Designing a minibinder against a bacterial cupin domain protein

The target is a bacterial (S)-ureidoglycine aminohydrolase cupin domain-containing protein, or possibly one domain of it.

Target sequence: METILFKKQGEAHFTKEFDGKTTSDRIILPEPDGCRVKVTMFRPKVGFHALDIAYTCDETVHMVSGEIRIHLPDGTDVDLERGDTYLAPAGAVYGLTALANSEVFCVFSQAGDGPLPDDT

Starting minibinder sequence: SEVLRALTPEQLARLRARYRVRVADDGDRARVEVTDASGLRAHMEASRADAVRFLRALAEGPDKSLSEIVREQARKMTGPGGYLIAHPADLPEQ

In silico complex, binder last:
Amino acid sequence: METILFKKQGEAHFTKEFDGKTTSDRIILPEPDGCRVKVTMFRPKVGFHALDIAYTCDETVHMVSGEIRIHLPDGTDVDLERGDTYLAPAGAVYGLTALANSEVFCVFSQAGDGPLPDDT
Amino acid sequence: SEVLRALTPEQLARLRARYRVRVADDGDRARVEVTDASGLRAHMEASRADAVRFLRALAEGPDKSLSEIVREQARKMTGPGGYLIAHPADLPEQ
């Protein structure tokens, strides 16, 4: 990528709506933007519940606001709030419940072919 | 659909006996939606190969719930840029 891509507030390609109130802004998409990542702002409403989520790429998530509960396969729940981050590796299966109306910043990416630099 | 055509007539019949199935092809990728009798819905966007394997697993696993098969198949997905999610179809936002 030879040019810096900027996306100002309100410049998502489109907003996907789920069940009337929960939304996801598609901010950066690989094909139209010529890049190797997908970036979304997911806005689940309180009570949103997905049982089994899995992606074929890594998903990095940063909590902008609200509160969610991640349901791990072993039965453990982890609650996340503003400022918290998680990474779901490709193929990981988890559930998600929105405990409050939330804004969740999501980056979907695949690892490069070589080793990552240590702390660069 | 190329995905549905990859199933045998017997597999397709078993699949449709248990699930409402929608498939849309998009080049070498597919969007799949299946809903079981309890109203649980699984959504997949994945390679054609992953979609075929998922639907075959549904057809050939009469003793397994949709959720169990989703979990097993998610671990096997290898195509780029795909997902598989299960949720109650009428869960209000809700």
């Amino acid at each position: 990528m030879e040019t810096i891509l900027f996306k100002k507030q309100g410049e998502a390609h489109f907003t996907k709506e789920f069940d009337g109130k929960t939304t996801s802004d598609r901010i950066i998409l690989p094909e139209p933007d010529g890049c190797r990542v997908k970036v979304t702002m997911f806005r689940p409403k309180v009570g949103f519940h997905a049982l089994d989520i899995a992606y074929t790429c890594d998903e990095t998530v940063h909590m902008v606001s609200g509160e969610i509960r991640i349901h791990l396969p072993d039965g453990t729940d982890v609650d996340l709030e503003r400022g918290d981050t998680y990474l779901a590796p490709a193929g990981a299966v988890y559930g998600l419940t929105a405990l409050a109306n939330s804004e969740v910043f999501c980056v979907f990416s695949q690892a490069g072919d070589g080793p990552l630099p240590d702390d660069t | 659909s190329e995905v549905l055509r990859a199933l045998t007539p017997e597999q397709l019949a078993r699949l449709r006996a248990r699930y409402r199935v929608r498939v849309a092809d998009d080049g070498d990728r597919a969007r799949v939606e299946v809903t079981d009798a309890s109203g649980l819905r699984a959504h997949m966007e994945a390679s054609r190969a992953d979609a075929v394997r998922f639907l075959r697993a549904l057809a050939e696993g009469p003793d397994k719930s949709l959720s169990e098969i989703v979990r097993e198949q998610a671990r096997k997905m290898t195509g780029p840029g795909g997902y598989l999610i299960a949720h109650p179809a009428d869960l209000p936002e809700q």

All structures and outcomes described here are computed predictions, and none has been tested in the laboratory.

The first variant changes the binder at R75K, G81E and E93R, and is predicted to weaken binding. It has no reliable placement on the target. In the starting design, helix residue R75 only grazes target P73 and G91, and loop residue E93 has no lasting contact, while G81 hydrogen-bonds through its backbone to target T56. Giving that flexible glycine a charged side chain may disturb its loop, though the three changes cannot be separated. The starting design remains the parent sequence, the best so far and the basis for the next variant.

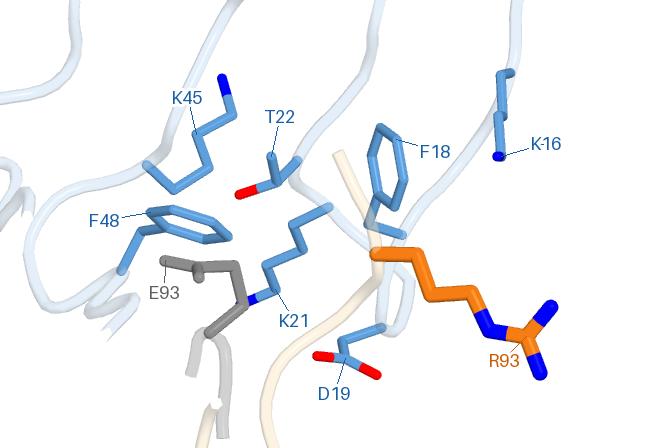
E93R, with the variant laid onto the earlier pose near target K16, F18, D19 and F48; the old side chain is gray, the new one orange and target residues blue. Each close-up shows one of several predicted models, with close polar atoms joined by dashes; the discussion ignores those that don't recur across predictions.

Y83S, L84I and A86V, all in the binder's fourth strand, are together computed to be favorable. This strand pairs with a target strand through backbone hydrogen bonds, from position 84 to target A54 and from 86 to target L51 and D52. Those bonds persist, S83 rests against target Y55 as the tyrosine did, and V86 adds packing on target D52. Valine and isoleucine branch at the beta carbon and suit strands, which may contribute. This variant becomes the parent sequence.

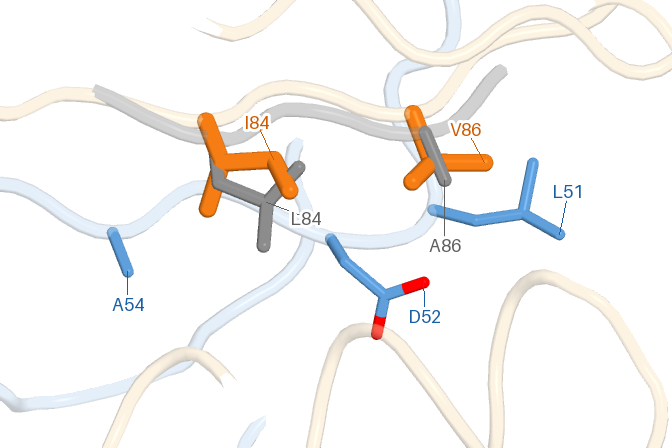
A86V and L84I beside target L51, D52 and A54.

Combining E45Y with V86L is predicted to be harmless, with no clear gain. In the binder's third strand, tyrosine packs on target D118 where E45 had placed one negative charge near another. L86 keeps the backbone bonds and adds packing on target L51. Both look useful, so the contacts do not explain the flat result. The parent sequence stays.

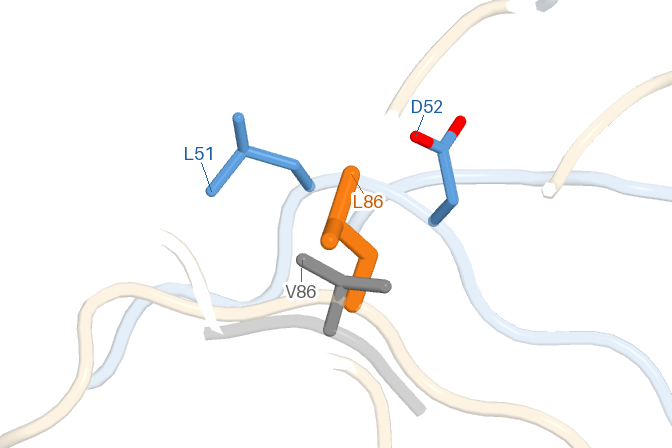
V86L beside target L51 and D52.

With R75K and G82A, the prediction is for much weaker binding, and no dependable pose emerges. Binder R75 has no regular contact in the parent sequence, whereas the backbone of G82 hydrogen-bonds to target T56 just before the pairing strand. Glycine fits tight spaces and adopts backbone angles that other residues resist, so even an added methyl group could be the problem. Neither change is kept.

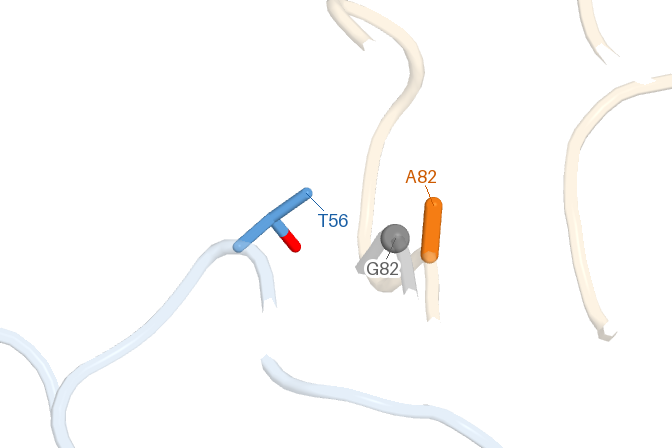
G82A beside target T56.

The variant carrying P80S, G81N and V86F is computed to be strongly unfavorable. Its position on the target is uncertain. In the parent sequence, loop residue P80 packs on target P115, and the G81 backbone bonds to target T56 and P115. The changes could reshape this loop, or a rigid ring at 86 could crowd the strand pairing. The variant is dropped.

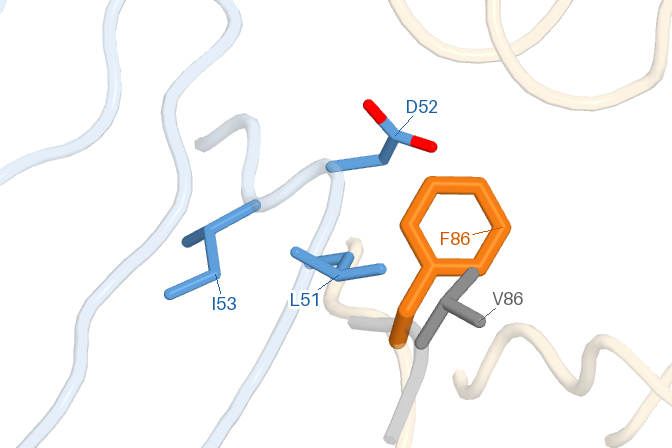
V86F beside target L51, D52 and I53.

R5A, S65T, I85V and H87F are jointly predicted to strengthen binding. Binder positions 5 and 65 make no sustained contact before or after, and V85 packs on target I53 as isoleucine did. At 87, histidine only brushed target H49, A50 and L51, while phenylalanine settles against target F48 and A50. This nonpolar packing is a plausible source of the gain, though it is not isolated. Elsewhere, binder E45 gains a salt bridge to target K16, and V86 picks up packing on target L51 as binder L40 loses it. All four changes enter the parent sequence.

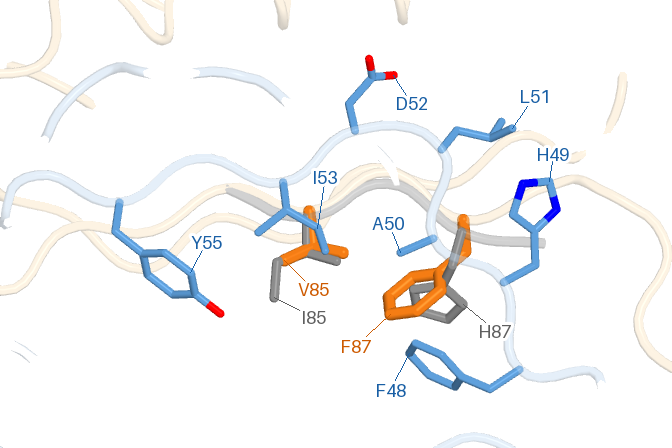
H87F and I85V along target F48, H49, A50, I53 and Y55.

Next come R71M, P80N, G81N and L91I, a set predicted to be harmful. From the binder's fourth helix, R71 packs on target D52 and forms a salt bridge with it; neutral methionine only skims target D52 and V93. N81 preserves the backbone bond to target T56, and loop positions 80 and 91 have at most faint contacts either way. Losing firm contact from 71 without a replacement may account for the decline. The parent sequence is unchanged.

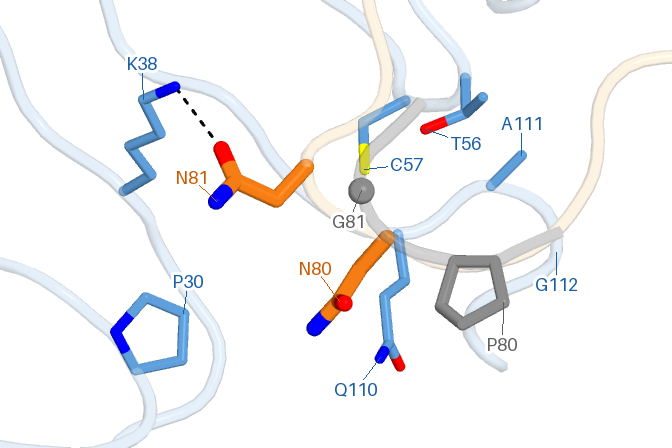
G81N and P80N near target T56, C57 and Q110.

Much weaker binding is predicted for R71N with V86M. The variant has no trustworthy pose. Binder R71 and V86 both pack on target D52 in the parent sequence, so this pair disturbs the same spot from two directions. Asparagine is short and uncharged, and methionine is longer and less suited to a strand than valine; either could matter. Both are discarded.

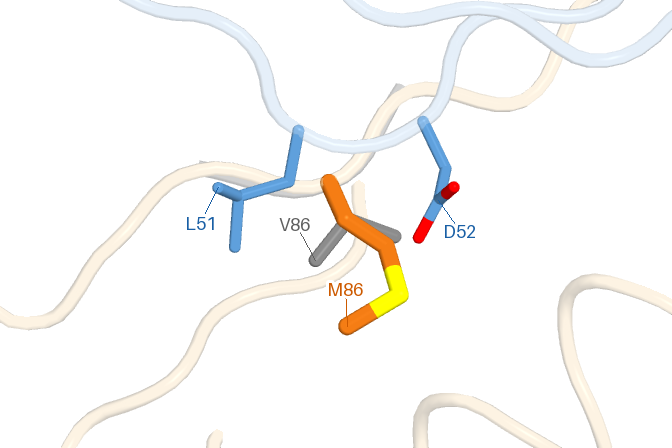
V86M beside target L51 and D52.

S67H plus V85I is computed to be about neutral. Histidine in the binder's fourth helix hydrogen-bonds to target D52 as serine did, and I85 packs on target I53 as valine did. Each replacement appears able to do its predecessor's job. The parent sequence retains S67 and V85.

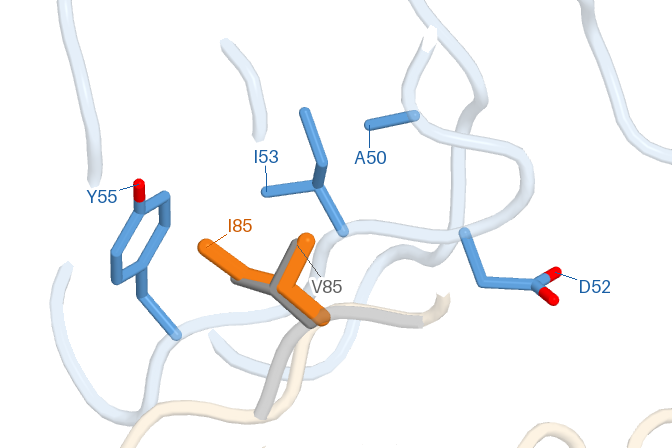
V85I beside target A50, D52, I53 and Y55.

The pair S83E and V86Y is predicted to be very harmful, leaving no credible bound arrangement. Binder S83 had rested on target Y55, and V86 on target L51 and D52. Glutamate brings a charge to an aromatic contact, and tyrosine brings a bulky ring to the paired strand. The failure echoes the variant containing V86F, though neither tests the ring alone. The parent sequence stands.

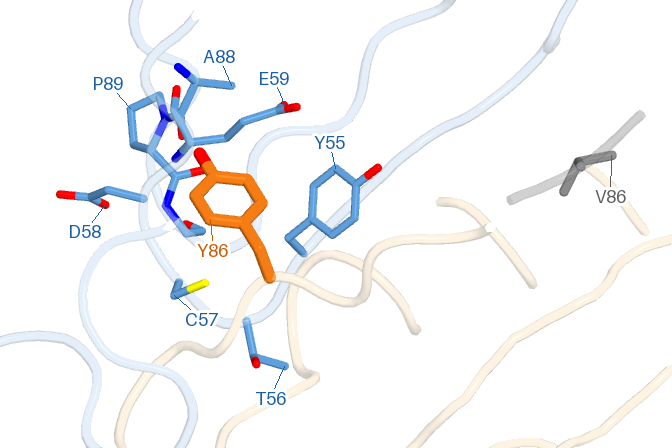
V86Y, with the variant laid onto the earlier pose, near target Y55, T56, C57 and D58.

Changing L40I, S67A, M77L and G82Y together is computed to be highly unfavorable. The binder cannot be placed with confidence. Its L40 had only slight contact with target L51, but the other changes reach established contacts. Alanine cannot make the S67 hydrogen bond to target D52, leucine alters the loop residue that packs on target T56, and tyrosine replaces the glycine bonded to that same threonine. Any of these could contribute, and none is carried forward.

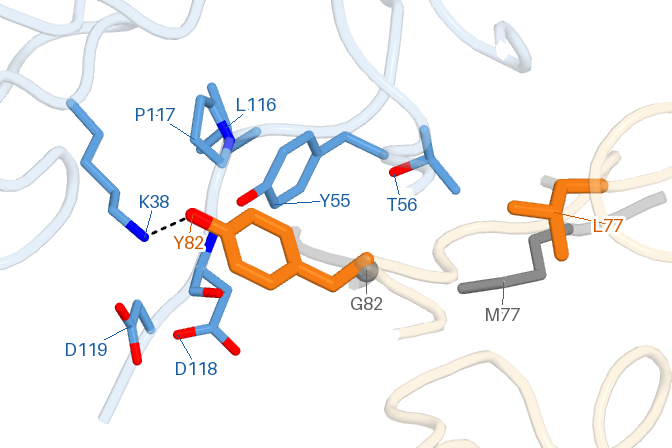
G82Y and M77L near target Y55, T56 and L116 to D119.

For R75F with V86I, binding is predicted to weaken sharply. The changed binder residues look much as before: F75 grazes target G91, and I86 keeps the backbone bonds and packing with target L51 and D52. However, binder S67 loses its hydrogen bond to target D52. A subtle displacement around that aspartate is possible, but the contacts hardly explain so large a drop. The variant is set aside.

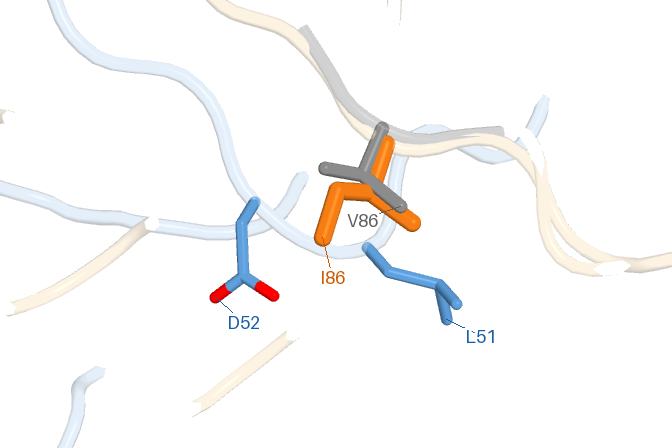
V86I beside target L51 and D52.

A variant with A42V, I84F, V85I and F87H is predicted to do substantial harm. The binder shifts on the target. Position 42 still has no stable contact and F84 keeps the backbone bond to target A54, but I85 now only brushes target I53 and its neighbors. H87 gives up the packing on target F48 and A50, and binder P88 loses its packing on target H49. Since V85I was tolerated earlier, the ring added at 84 and the phenylalanine removed at 87 are likelier suspects. The parent sequence is retained.

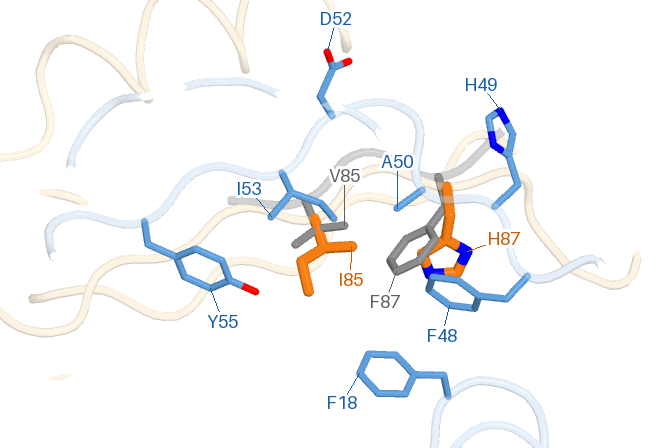
V85I and F87H near target F48, H49, A50, I53 and Y55.

R75K paired with S83M is predicted to be helpful. Binder K75 just reaches target G91, as arginine did, and M83 takes over the packing on target Y55. Methionine offers that aromatic ring more nonpolar surface than serine, a reasonable though unproven explanation. The result also suggests that R75K was not the main problem in the earlier variants containing it. Both changes join the parent sequence.

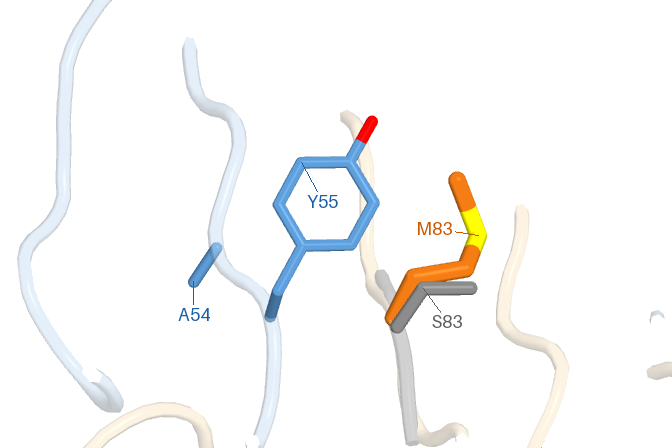
S83M beside target A54 and Y55.

Introducing L40N and R71Y is computed to be favorable. Binder position 40 remains in marginal contact with target L51. Y71 abandons the salt bridge and packing with target D52 and instead lies against target P73 and V93, whose nonpolar side chains suit an aromatic ring. The salt bridge is therefore dispensable here. The variants with methionine or asparagine at 71 may have suffered because they gave it up without securing another firm contact. This variant is the new parent sequence.

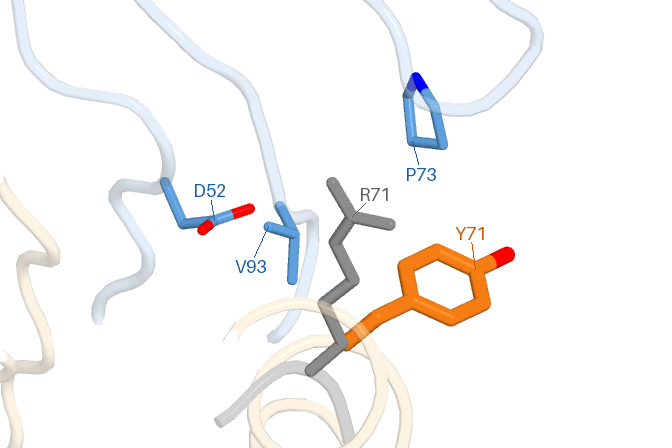
R71Y with target D52, P73 and V93.

Together, I84V, V86Y and F87I are predicted to weaken binding greatly. Binder V84 keeps its backbone bond to target A54, but Y86 holds only target L51, losing both the backbone bond and the packing with D52. I87 makes just light contact with target H49 and A50, and binder Y71 loses its packing on target P73. The pattern suggests that tyrosine fits poorly at 86 and that isoleucine cannot replace the ring at 87. The changes are rejected.

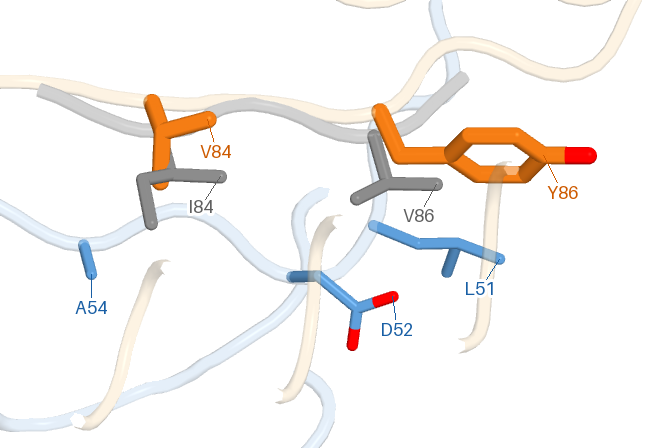
V86Y and I84V beside target L51, D52 and A54.

The combination of P80D and I84K is computed to be very unfavorable, and yields no convincing pose. Binder P80 had only light contacts with target T56, P115 and L116, while I84 paired with target A54. Lysine could make the same backbone bond in principle, but it is less suited to a strand, and aspartate removes proline's constraint on the loop. Either effect, or the new charges, might be responsible. The parent sequence is kept.

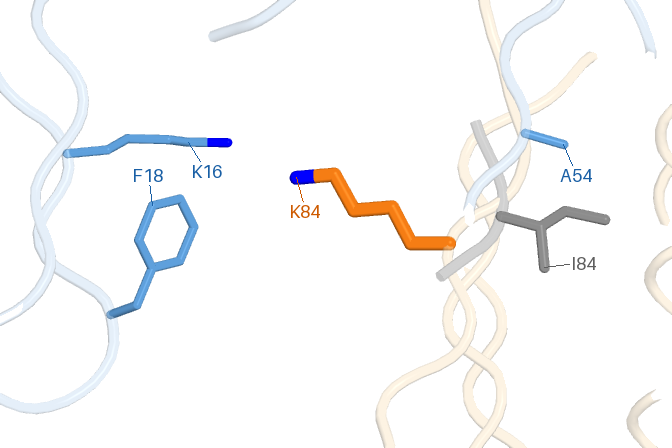
I84K, with the variant laid onto the earlier pose, near target K16, F18 and A54.

Y71R, G82S, V86A and F87H, made at once, are predicted to be severely harmful. No well-defined complex results. Three changes restore starting residues, removing the binder side chains that pack on target P73 and V93, L51 and D52, and F48 and A50. The starting design has a pose with those three residues, which casts suspicion on G82S, although the surrounding sequence now differs. The variant is not adopted.

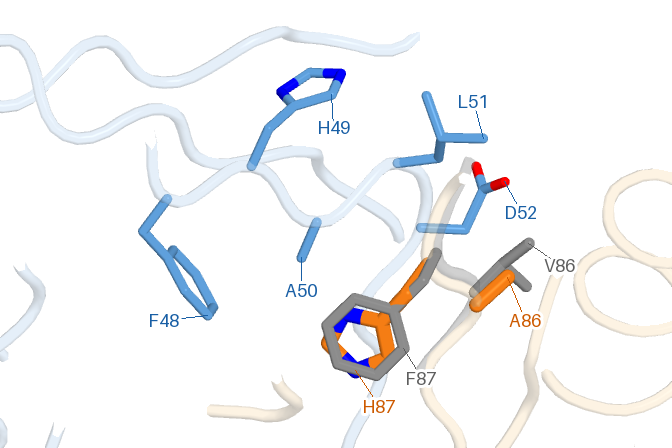
V86A and F87H along target F48 to D52.

The best design overall is the parent sequence established by L40N and R71Y. It is predicted to bind far more strongly than the starting design, with a confidently modelled interface, and differs from it by R5A, L40N, S65T, R71Y, R75K, Y83M, L84I, I85V, A86V and H87F.

Final sequence: SEVLAALTPEQLARLRARYRVRVADDGDRARVEVTDASGNRAHMEASRADAVRFLRALAEGPDKTLSEIVYEQAKKMTGPGGMIVVFPADLPEQ

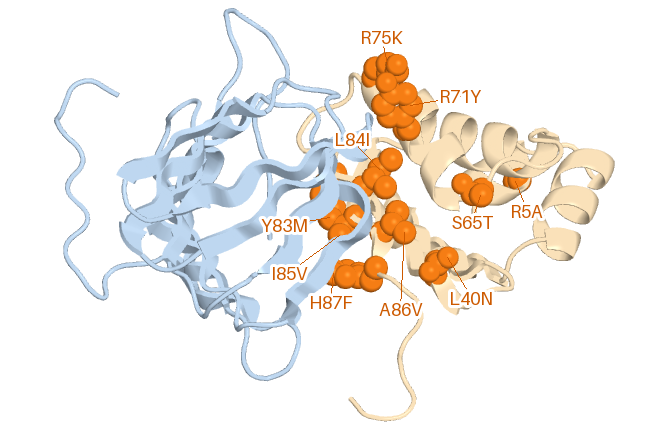
The whole final complex, with the target pale blue, the binder pale orange and side chains that differ from the start as orange spheres.

For this target, the predictions favor a binder strand that pairs with target L51, D52 and A54 through the backbone of positions 84 and 86. Isoleucine at 84 and valine at 86 serve well, and leucine appears tolerated at 86. Along the same strand, they favor methionine at 83 against target Y55, valine or isoleucine at 85 against target I53, and phenylalanine at 87 against target F48 and A50, followed by P88 on target H49 and L51.

From the binder's fourth helix, the predictions favor a hydrogen-bonding side chain at 67, serine or histidine, for target D52, and tyrosine at 71 for target P73 and V93. In the loop before the strand, M77 and the backbones of G79 and G82 hold target T56. Binder E45 ends up near the like charge of target D119, though the one variant replacing it brought no predicted gain.

The predictions argue against replacing P80, G81 or G82, adding charge at 83 or 84, placing a ring at 84 or 86, using methionine or isoleucine at 86, and giving up F87. Every variant combines several changes, so these preferences are inferences, best supported where a pattern recurs, as it does at binder positions 82, 86 and 87.